Designing a minibinder against an FH2 domain-containing protein

A helical phenylalanine, lying near both acidic and hydrophobic side chains, marks the binding site on this target, an FH2 domain-containing protein from Heteroderinae. All structures and binding effects here are computed predictions, not measurements.

Target sequence: MDHARCPYVEPKAPLPSYIKAALPNDVTAKIQQIQMDSNLNSEQKMERIDSIICDLPDTVIDQIPDPPRLAQLPAEVKQRVKQIERQHGKSFGTKFHEIMKYVDTLPDDTKSAAKGIFQ

Starting binder, 93 residues: SRRRREARARYLEARARFLLAASPLRAAIFINIILDEAEDDPDDSEDGRRQRRLAREAHRLFQAMDEDPELEERRRPIFFRLLDEMLEAGARR

Computed backbone of the complex, before any changes:
Amino acid sequence: MDHARCPYVEPKAPLPSYIKAALPNDVTAKIQQIQMDSNLNSEQKMERIDSIICDLPDTVIDQIPDPPRLAQLPAEVKQRVKQIERQHGKSFGTKFHEIMKYVDTLPDDTKSAAKGIFQ
Amino acid sequence: SRRRREARARYLEARARFLLAASPLRAAIFINIILDEAEDDPDDSEDGRRQRRLAREAHRLFQAMDEDPELEERRRPIFFRLLDEMLEAGARR
């Protein structure tokens, strides 16, 4: 064991490794700056970060794999959820409510599956 | 008021659950922001101290789940129990 090594101190709000691998370094740095900005509350941080994500090229976003639980839903449902998430000019809170409203319109079997995943 | 804090806690947990299932990029960011806010809350009450303790534990588990997908599947219910308890402690303050 090399005595020269020191314990690594992680940043206060580190991004997951698979996210850092998918994003350009300047985007990651900007997201981390927002996360550490003490002048912003949590909602303000999330709104600014969502705006950055929405401005990313589709080629970048499309490289991020679907979560396993989302893969259980029909493709139409997954695509609609992603479509709502990528909208520009809407708050993140509004997008969340739009998705839940959409889920409430689904046939009972699909609605229960979606709600089970989200709960 | 307590009612407002309870409504906020339920909203934050529902949003975290949704994001983790549907949008892992946003989930990773949103959950870290919630946990950082709770860890930094200076409230000296017993509930405030419990909130910070639960936030640190939930944060450690969330980061471990990110590094190991098999652990994520097994520990997801435990993570959300910790998150819920943390938010409830904050709501009781």
């Amino acid at each position: 064991m090399d005595h020269a090594r020191c314990p690594y101190v992680e940043p206060k709000a580190p991004l997951p490794s698979y996210i850092k691998a998918a994003l350009p370094n300047d985007v990651t740095a900007k997201i981390q700056q927002i996360q550490m900005d003490s002048n912003l509350n949590s909602e303000q941080k999330m709104e600014r970060i969502d705006s950055i994500i929405c401005d990313l090229p589709d080629t970048v976003i499309d490289q991020i794999p679907d979560p396993p639980r989302l893969a259980q839903l029909p493709a139409e449902v997954k695509q609609r959820v992603k479509q709502i998430e990528r909208q520009h000019g809407k708050s993140f809170g509004t997008k969340f409510h739009e998705i839940m409203k959409y889920v409430d319109t689904l046939p009972d079997d699909t609605k229960s599956a979606a709600k089970g995943i989200f709960q | 008021s307590r009612r407002r804090r309870e409504a906020r806690a339920r909203y934050l947990e529902a949003r975290a659950r949704f994001l983790l299932a549907a949008s892992p990029l946003r989930a990773a960011i949103f959950i870290n922001i919630i946990l950082d806010e709770a860890e930094d809350d200076p409230d000296d009450s017993e509930d405030g101290r419990r909130q910070r303790r639960l936030a640190r534990e939930a944060h450690r588990l969330f980061q471990a789940m990110d590094e190991d997908p098999e652990l994520e599947e097994r520990r997801r219910p435990i993570f959300f129990r910790l998150l819920d308890e943390m938010l409830e402690a904050g709501a009781r303050r």

Every mutation is in the binder, and each variant is built on the running best, which changes only where stated.

Problem: Is the p.Asp66Gln, p.Met86Ala variant worth pursuing for binding?

Solution: Yes, it is predicted to bind better and becomes the running best. In helix 3, Asp66 touches target Pro16, Ser17 and Tyr18, whereas neutral Gln66 hydrogen-bonds to Tyr18. Position 86 in helix 4 makes no steady contact either way. The new bond may help, but neither mutation is tested alone.

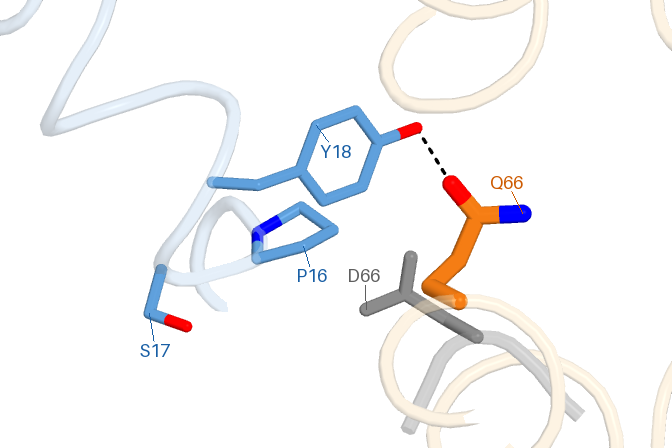
The p.Asp66Gln site, with the old side chain gray, the new one orange, and target Pro16, Ser17 and Tyr18 blue. Throughout, dashed lines are the polar contacts of just the one model drawn; the text counts only contacts that most of the models share.

Problem: Up, down or flat: how does the p.Arg17Val, p.Pro24Lys variant affect predicted binding?

Solution: Flat. Position 17 in helix 1 trades target Gln119 for Phe92, while position 24 in helix 2 keeps target Pro67 but loses Ile64. The binder shifts, and gains and losses appear to cancel.

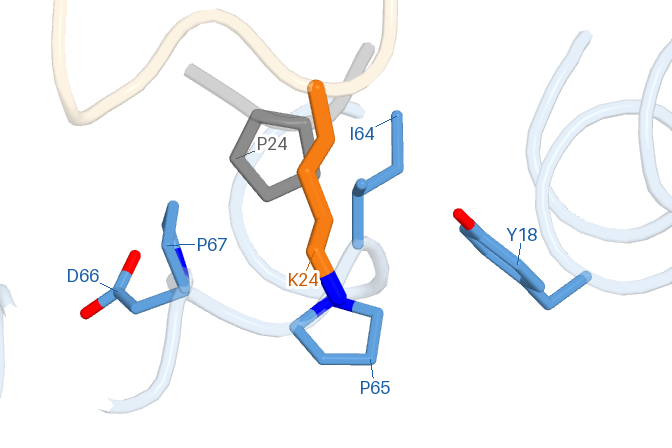
The p.Pro24Lys site with target Tyr18, Ile64 and Pro67.

Problem: Is the p.Ile29Arg variant predicted to bind more tightly than the running best?

Solution: No, far less tightly. Ile29 in helix 2 nestles against target Ile31 and Ile49; with arginine, the binder cannot be placed reliably. This hydrophobic patch probably cannot accommodate a long, charged side chain.

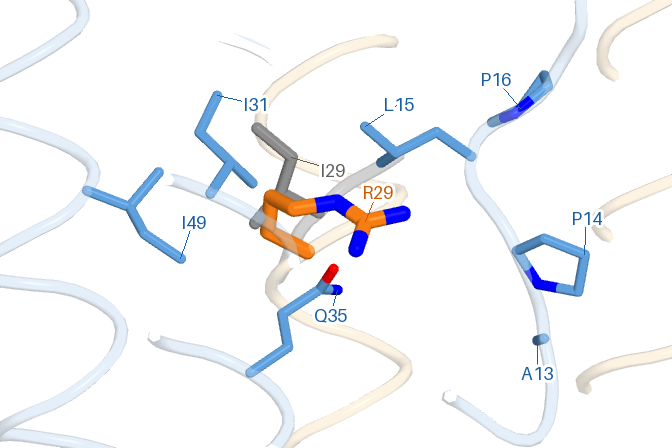
The p.Ile29Arg variant overlaid on the earlier pose, with target Leu15, Ile31 and Ile49.

Problem: Is the p.Glu39Asp variant worth pursuing for binding?

Solution: No, it is expected to bind worse. Glu39 in helix 2 forms a salt bridge with target Lys12, while Asp39 makes no lasting contact. The charge is the same, so the shorter reach is the likely cause.

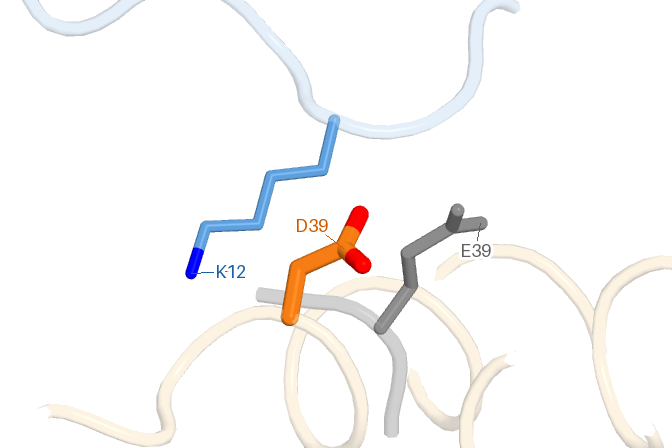
The p.Glu39Asp site with target Lys12, the old binder overlaid on the new pose.

Problem: Up, down or flat: how does the p.Phe18Val, p.Ile33Tyr variant affect modelled binding?

Solution: Flat. In helix 1, Val18 keeps target Phe96, Ile99 and Phe118 but loses Glu85, Phe92 and a backbone hydrogen bond to Phe118. In helix 2, Tyr33 keeps target Ser42 but loses Gln35 and Lys45. Gains elsewhere, including a salt bridge from binder Glu73 to target Arg69, may compensate.

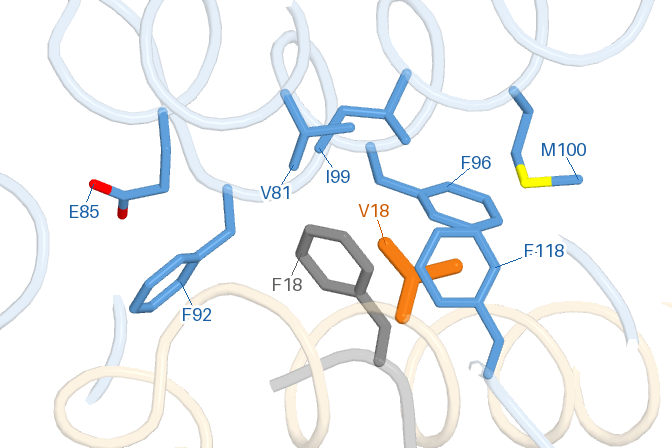
The p.Phe18Val site with target Phe92, Phe96, Ile99 and Phe118.

Problem: Is the p.Pro24Glu variant predicted to bind more tightly than the running best?

Solution: No, less tightly. Proline's packing against target Ile64 and Pro67 gives way to a hydrogen bond with target Tyr18, and helix 1 loses some hydrophobic contacts. A negative charge may sit poorly beside a target loop containing Asp66.

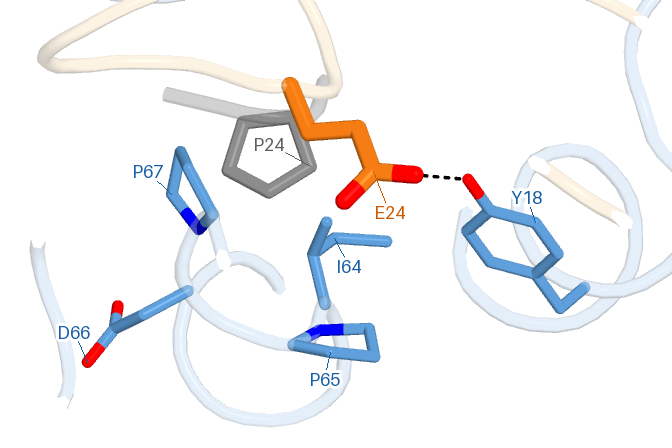
The p.Pro24Glu site with target Tyr18, Ile64, Asp66 and Pro67.

Problem: Is the p.Arg15Ala, p.Ile29Ser variant worth pursuing for binding?

Solution: No, its predicted binding is worse. In helix 1, Ala15 still touches target Phe92 but lacks arginine's salt bridge to target Glu43. Small, polar Ser29 keeps target Ile49 and loses Ile31. Poorer filling of that hydrophobic patch is plausible, though either mutation could be responsible.

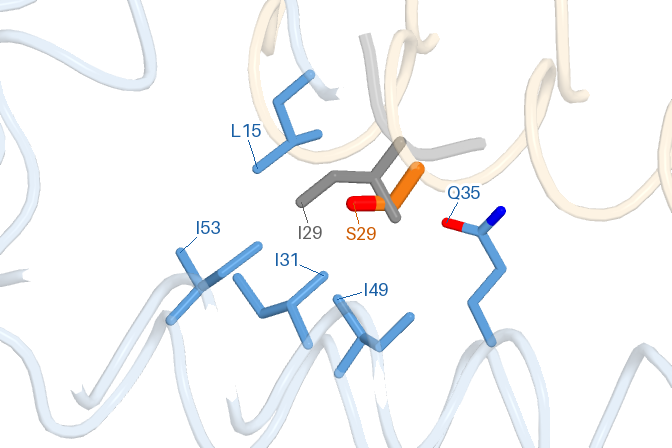
The p.Ile29Ser site with target Leu15, Ile31 and Ile49.

Problem: Up, down or flat: how does the p.Arg26Val, p.Arg76Glu variant affect computed binding?

Solution: Down. In helix 2, Val26 retains target Ile53 and Phe92 but gives up Met46 and the salt bridges to Asp50 and Glu85. In helix 4, Glu76 turns a like-charge encounter with target Arg69 into a salt bridge. The loss at position 26 probably outweighs that gain.

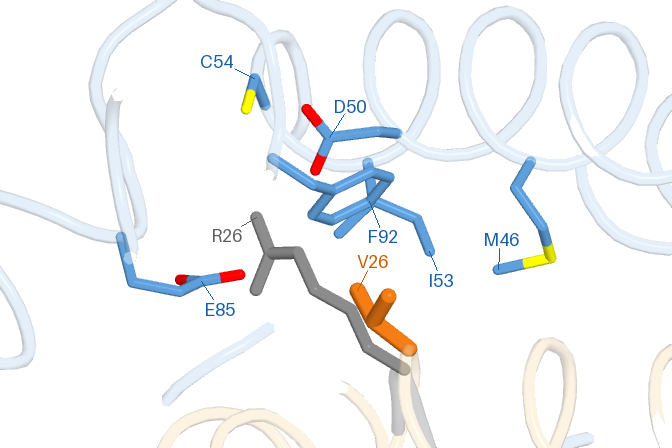
The p.Arg26Val site with target Asp50, Ile53, Glu85 and Phe92.

Problem: Is the p.Pro24Ser variant predicted to bind more tightly than the running best?

Solution: Yes, more tightly, and the mutation is kept. Proline rests against target Ile64 and Pro67, while serine only grazes that loop. A small, uncharged polar residue may fit more comfortably, but these contacts do not explain the gain.

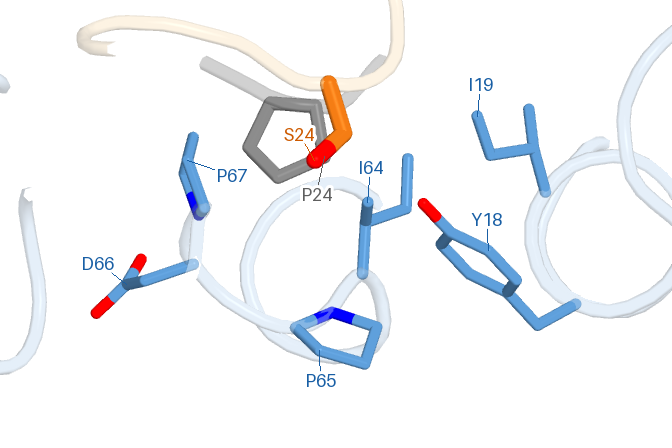
The p.Pro24Ser site with target Ile64, Pro65, Asp66 and Pro67.

Problem: Is the p.His59Ile, p.Glu67Leu variant worth pursuing for binding?

Solution: No, it is modelled to bind worse. Neither helix 3 position steadily touches the target, before or after. Elsewhere, binder Ala21 loses target Ile117 and binder Arg26 gains a salt bridge to target Glu85, leaving the cause unclear.

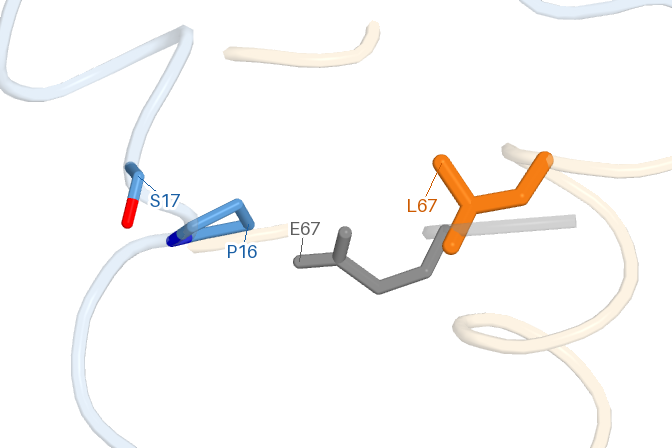
The p.Glu67Leu site with target Pro16 and Ser17.

Problem: Up, down or flat: how does the p.Asn32Leu, p.Asp36Gly variant affect predicted binding?

Solution: Flat. In helix 2, Leu32 stays against target Ala13, exchanging a hydrogen bond to its backbone for contact with target Leu15. Asp36 only brushes target Lys12 and Gln35, so glycine probably forfeits little by losing them.

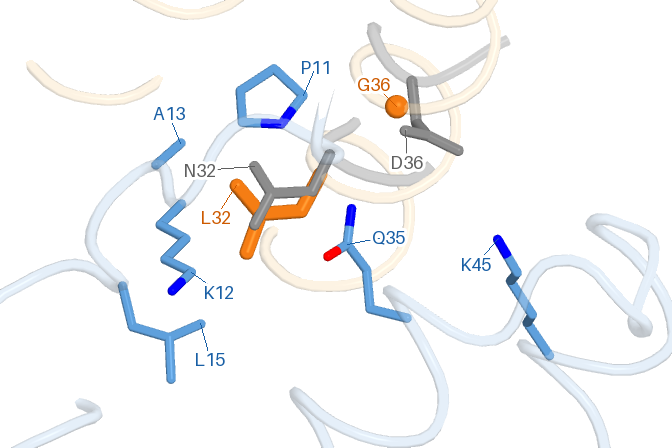
The p.Asn32Leu and p.Asp36Gly sites with target Lys12, Ala13, Leu15 and Gln35.

Problem: Is the p.Arg15Met variant expected to bind more tightly than the running best?

Solution: Yes, more tightly, and it becomes the running best. Both side chains lie against target Phe92, and arginine has no steady salt bridge to lose in this background. Flexible, uncharged methionine may suit the aromatic ring better. Binder Arg26 also gains a salt bridge to target Glu85.

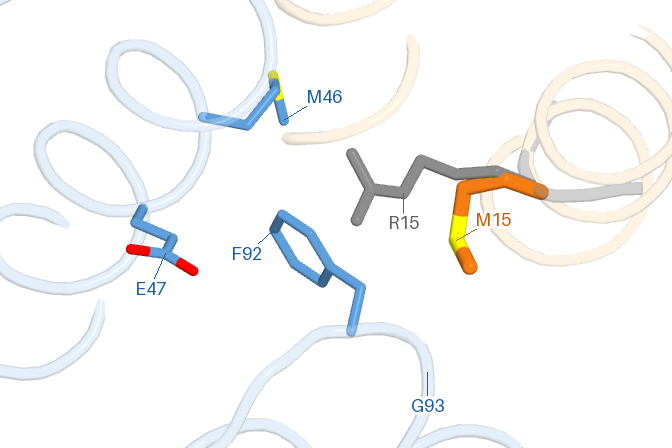
The p.Arg15Met site with target Met46 and Phe92.

Problem: Is the p.Ala22Ser, p.Ile78Glu variant worth pursuing for binding?

Solution: Yes, predicted binding improves, and both mutations carry forward. In helix 1, Ala22 touches target Phe118, whereas Ser22 hydrogen-bonds to target Glu85. Binder Tyr11 and Ala14 also settle against target Phe96. Position 78 in helix 4 stays off the interface, making serine the likelier contributor, though it is not isolated.

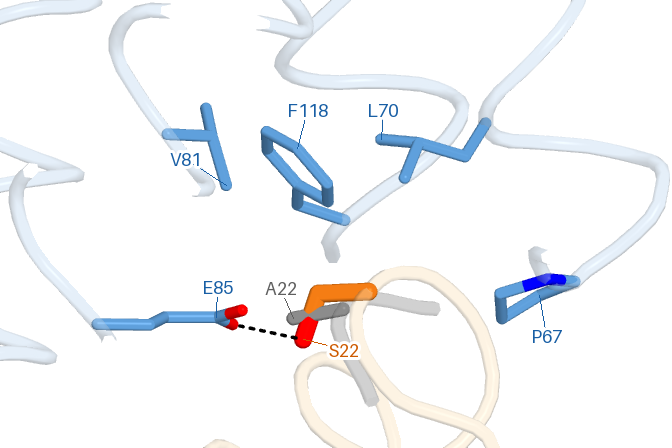
The p.Ala22Ser site with target Glu85 and Phe118.

Problem: Up, down or flat: how does the p.Ala14Trp variant affect modelled binding?

Solution: Down. Ala14 in helix 1 touches target Phe96, and tryptophan adds target Phe92 and Gly93. However, binder Tyr11, Arg17 and Phe18 lose contacts, suggesting that the bulky ring displaces its neighbours.

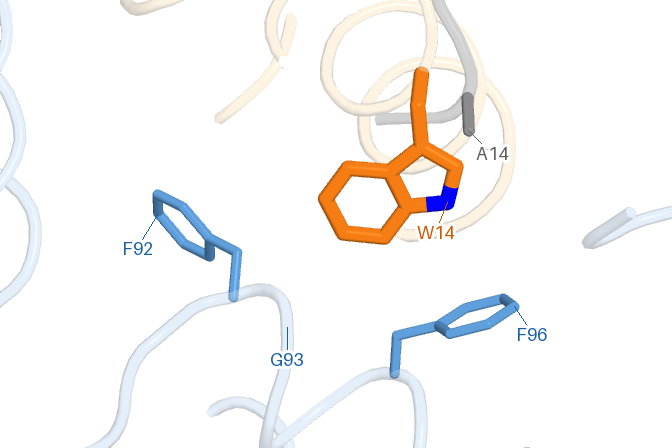
The p.Ala14Trp site with target Phe92, Gly93 and Phe96.

Problem: Is the p.Phe18Leu variant predicted to bind more tightly than the running best?

Solution: No, far less tightly. Leucine keeps target Phe96 and Ile99 but loses Phe92 and Phe118, including the backbone hydrogen bond. Valine, tolerated earlier alongside another mutation, retains target Phe118, so losing that contact may matter most, although the backgrounds differ.

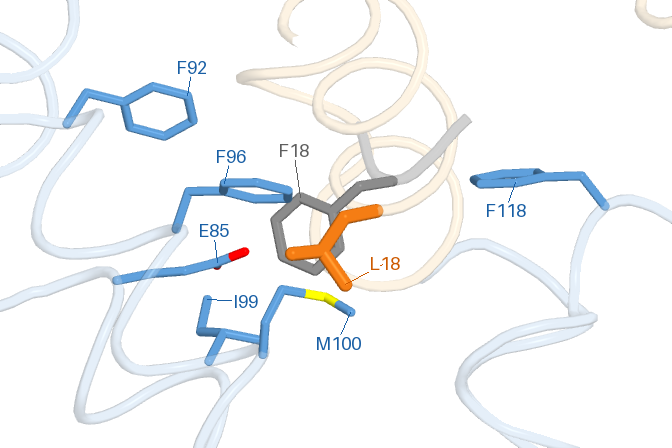
The p.Phe18Leu site with target Phe92, Phe96, Ile99 and Phe118.

Problem: Is the p.Met15Arg, p.Ser22Ala variant worth pursuing for binding?

Solution: No, it is predicted to bind far worse. Position 15 still meets target Phe92 but is charged again, and position 22 swaps its hydrogen bond to target Glu85 for contact with Phe118. Binder Tyr11 and Ala14 also leave target Phe96. This double reversal agrees with the earlier gains without revealing each mutation's share.

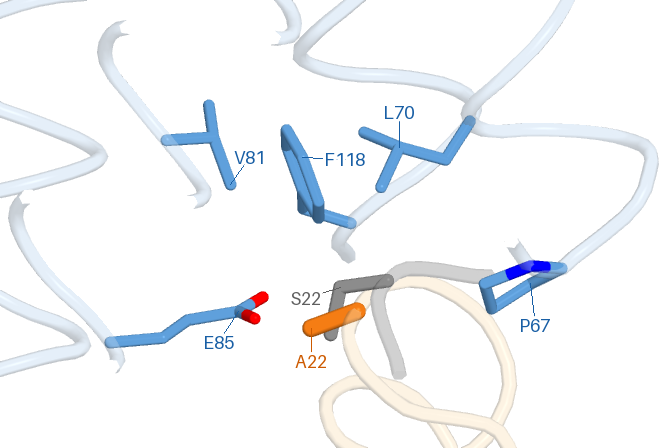
The p.Ser22Ala site with target Glu85 and Phe118.

The best design overall carries p.Arg15Met, p.Ala22Ser, p.Pro24Ser, p.Asp66Gln, p.Ile78Glu and p.Met86Ala. It is predicted to bind far better than the start, with a confidently modelled interface.

Final sequence: SRRRREARARYLEAMARFLLASSSLRAAIFINIILDEAEDDPDDSEDGRRQRRLAREAHRLFQAMQEDPELEERRRPEFFRLLDEALEAGARR

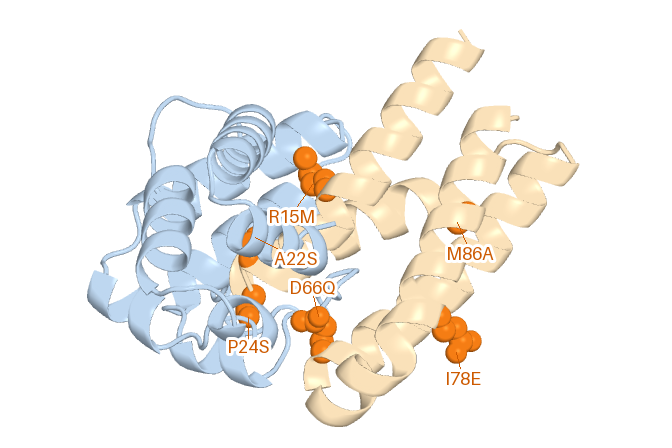
The final complex, with the target pale blue, the binder pale orange and side chains that differ from the start as orange spheres.

The predictions favor an interface carried by binder helices 1 and 2. On helix 1, they favor aromatic Phe18 among target Phe92, Phe96, Ile99 and Phe118, uncharged Met15 against target Phe92, a small residue at position 14, and probably Ser22 as a hydrogen-bond partner for target Glu85.

On helix 2, they favor hydrophobic Ile29 against target Leu15, Ile31 and Ile49, and probably positive Arg26 between target Asp50 and Glu85. Small, polar Ser24 bonds to the backbone of target Pro65 in the final model. Binder Leu25 and Phe30 add hydrophobic packing but are never varied.

The changes to avoid are arginine at binder position 29, glutamate at 24, tryptophan at 14, leucine at 18 and the shorter acid at 39.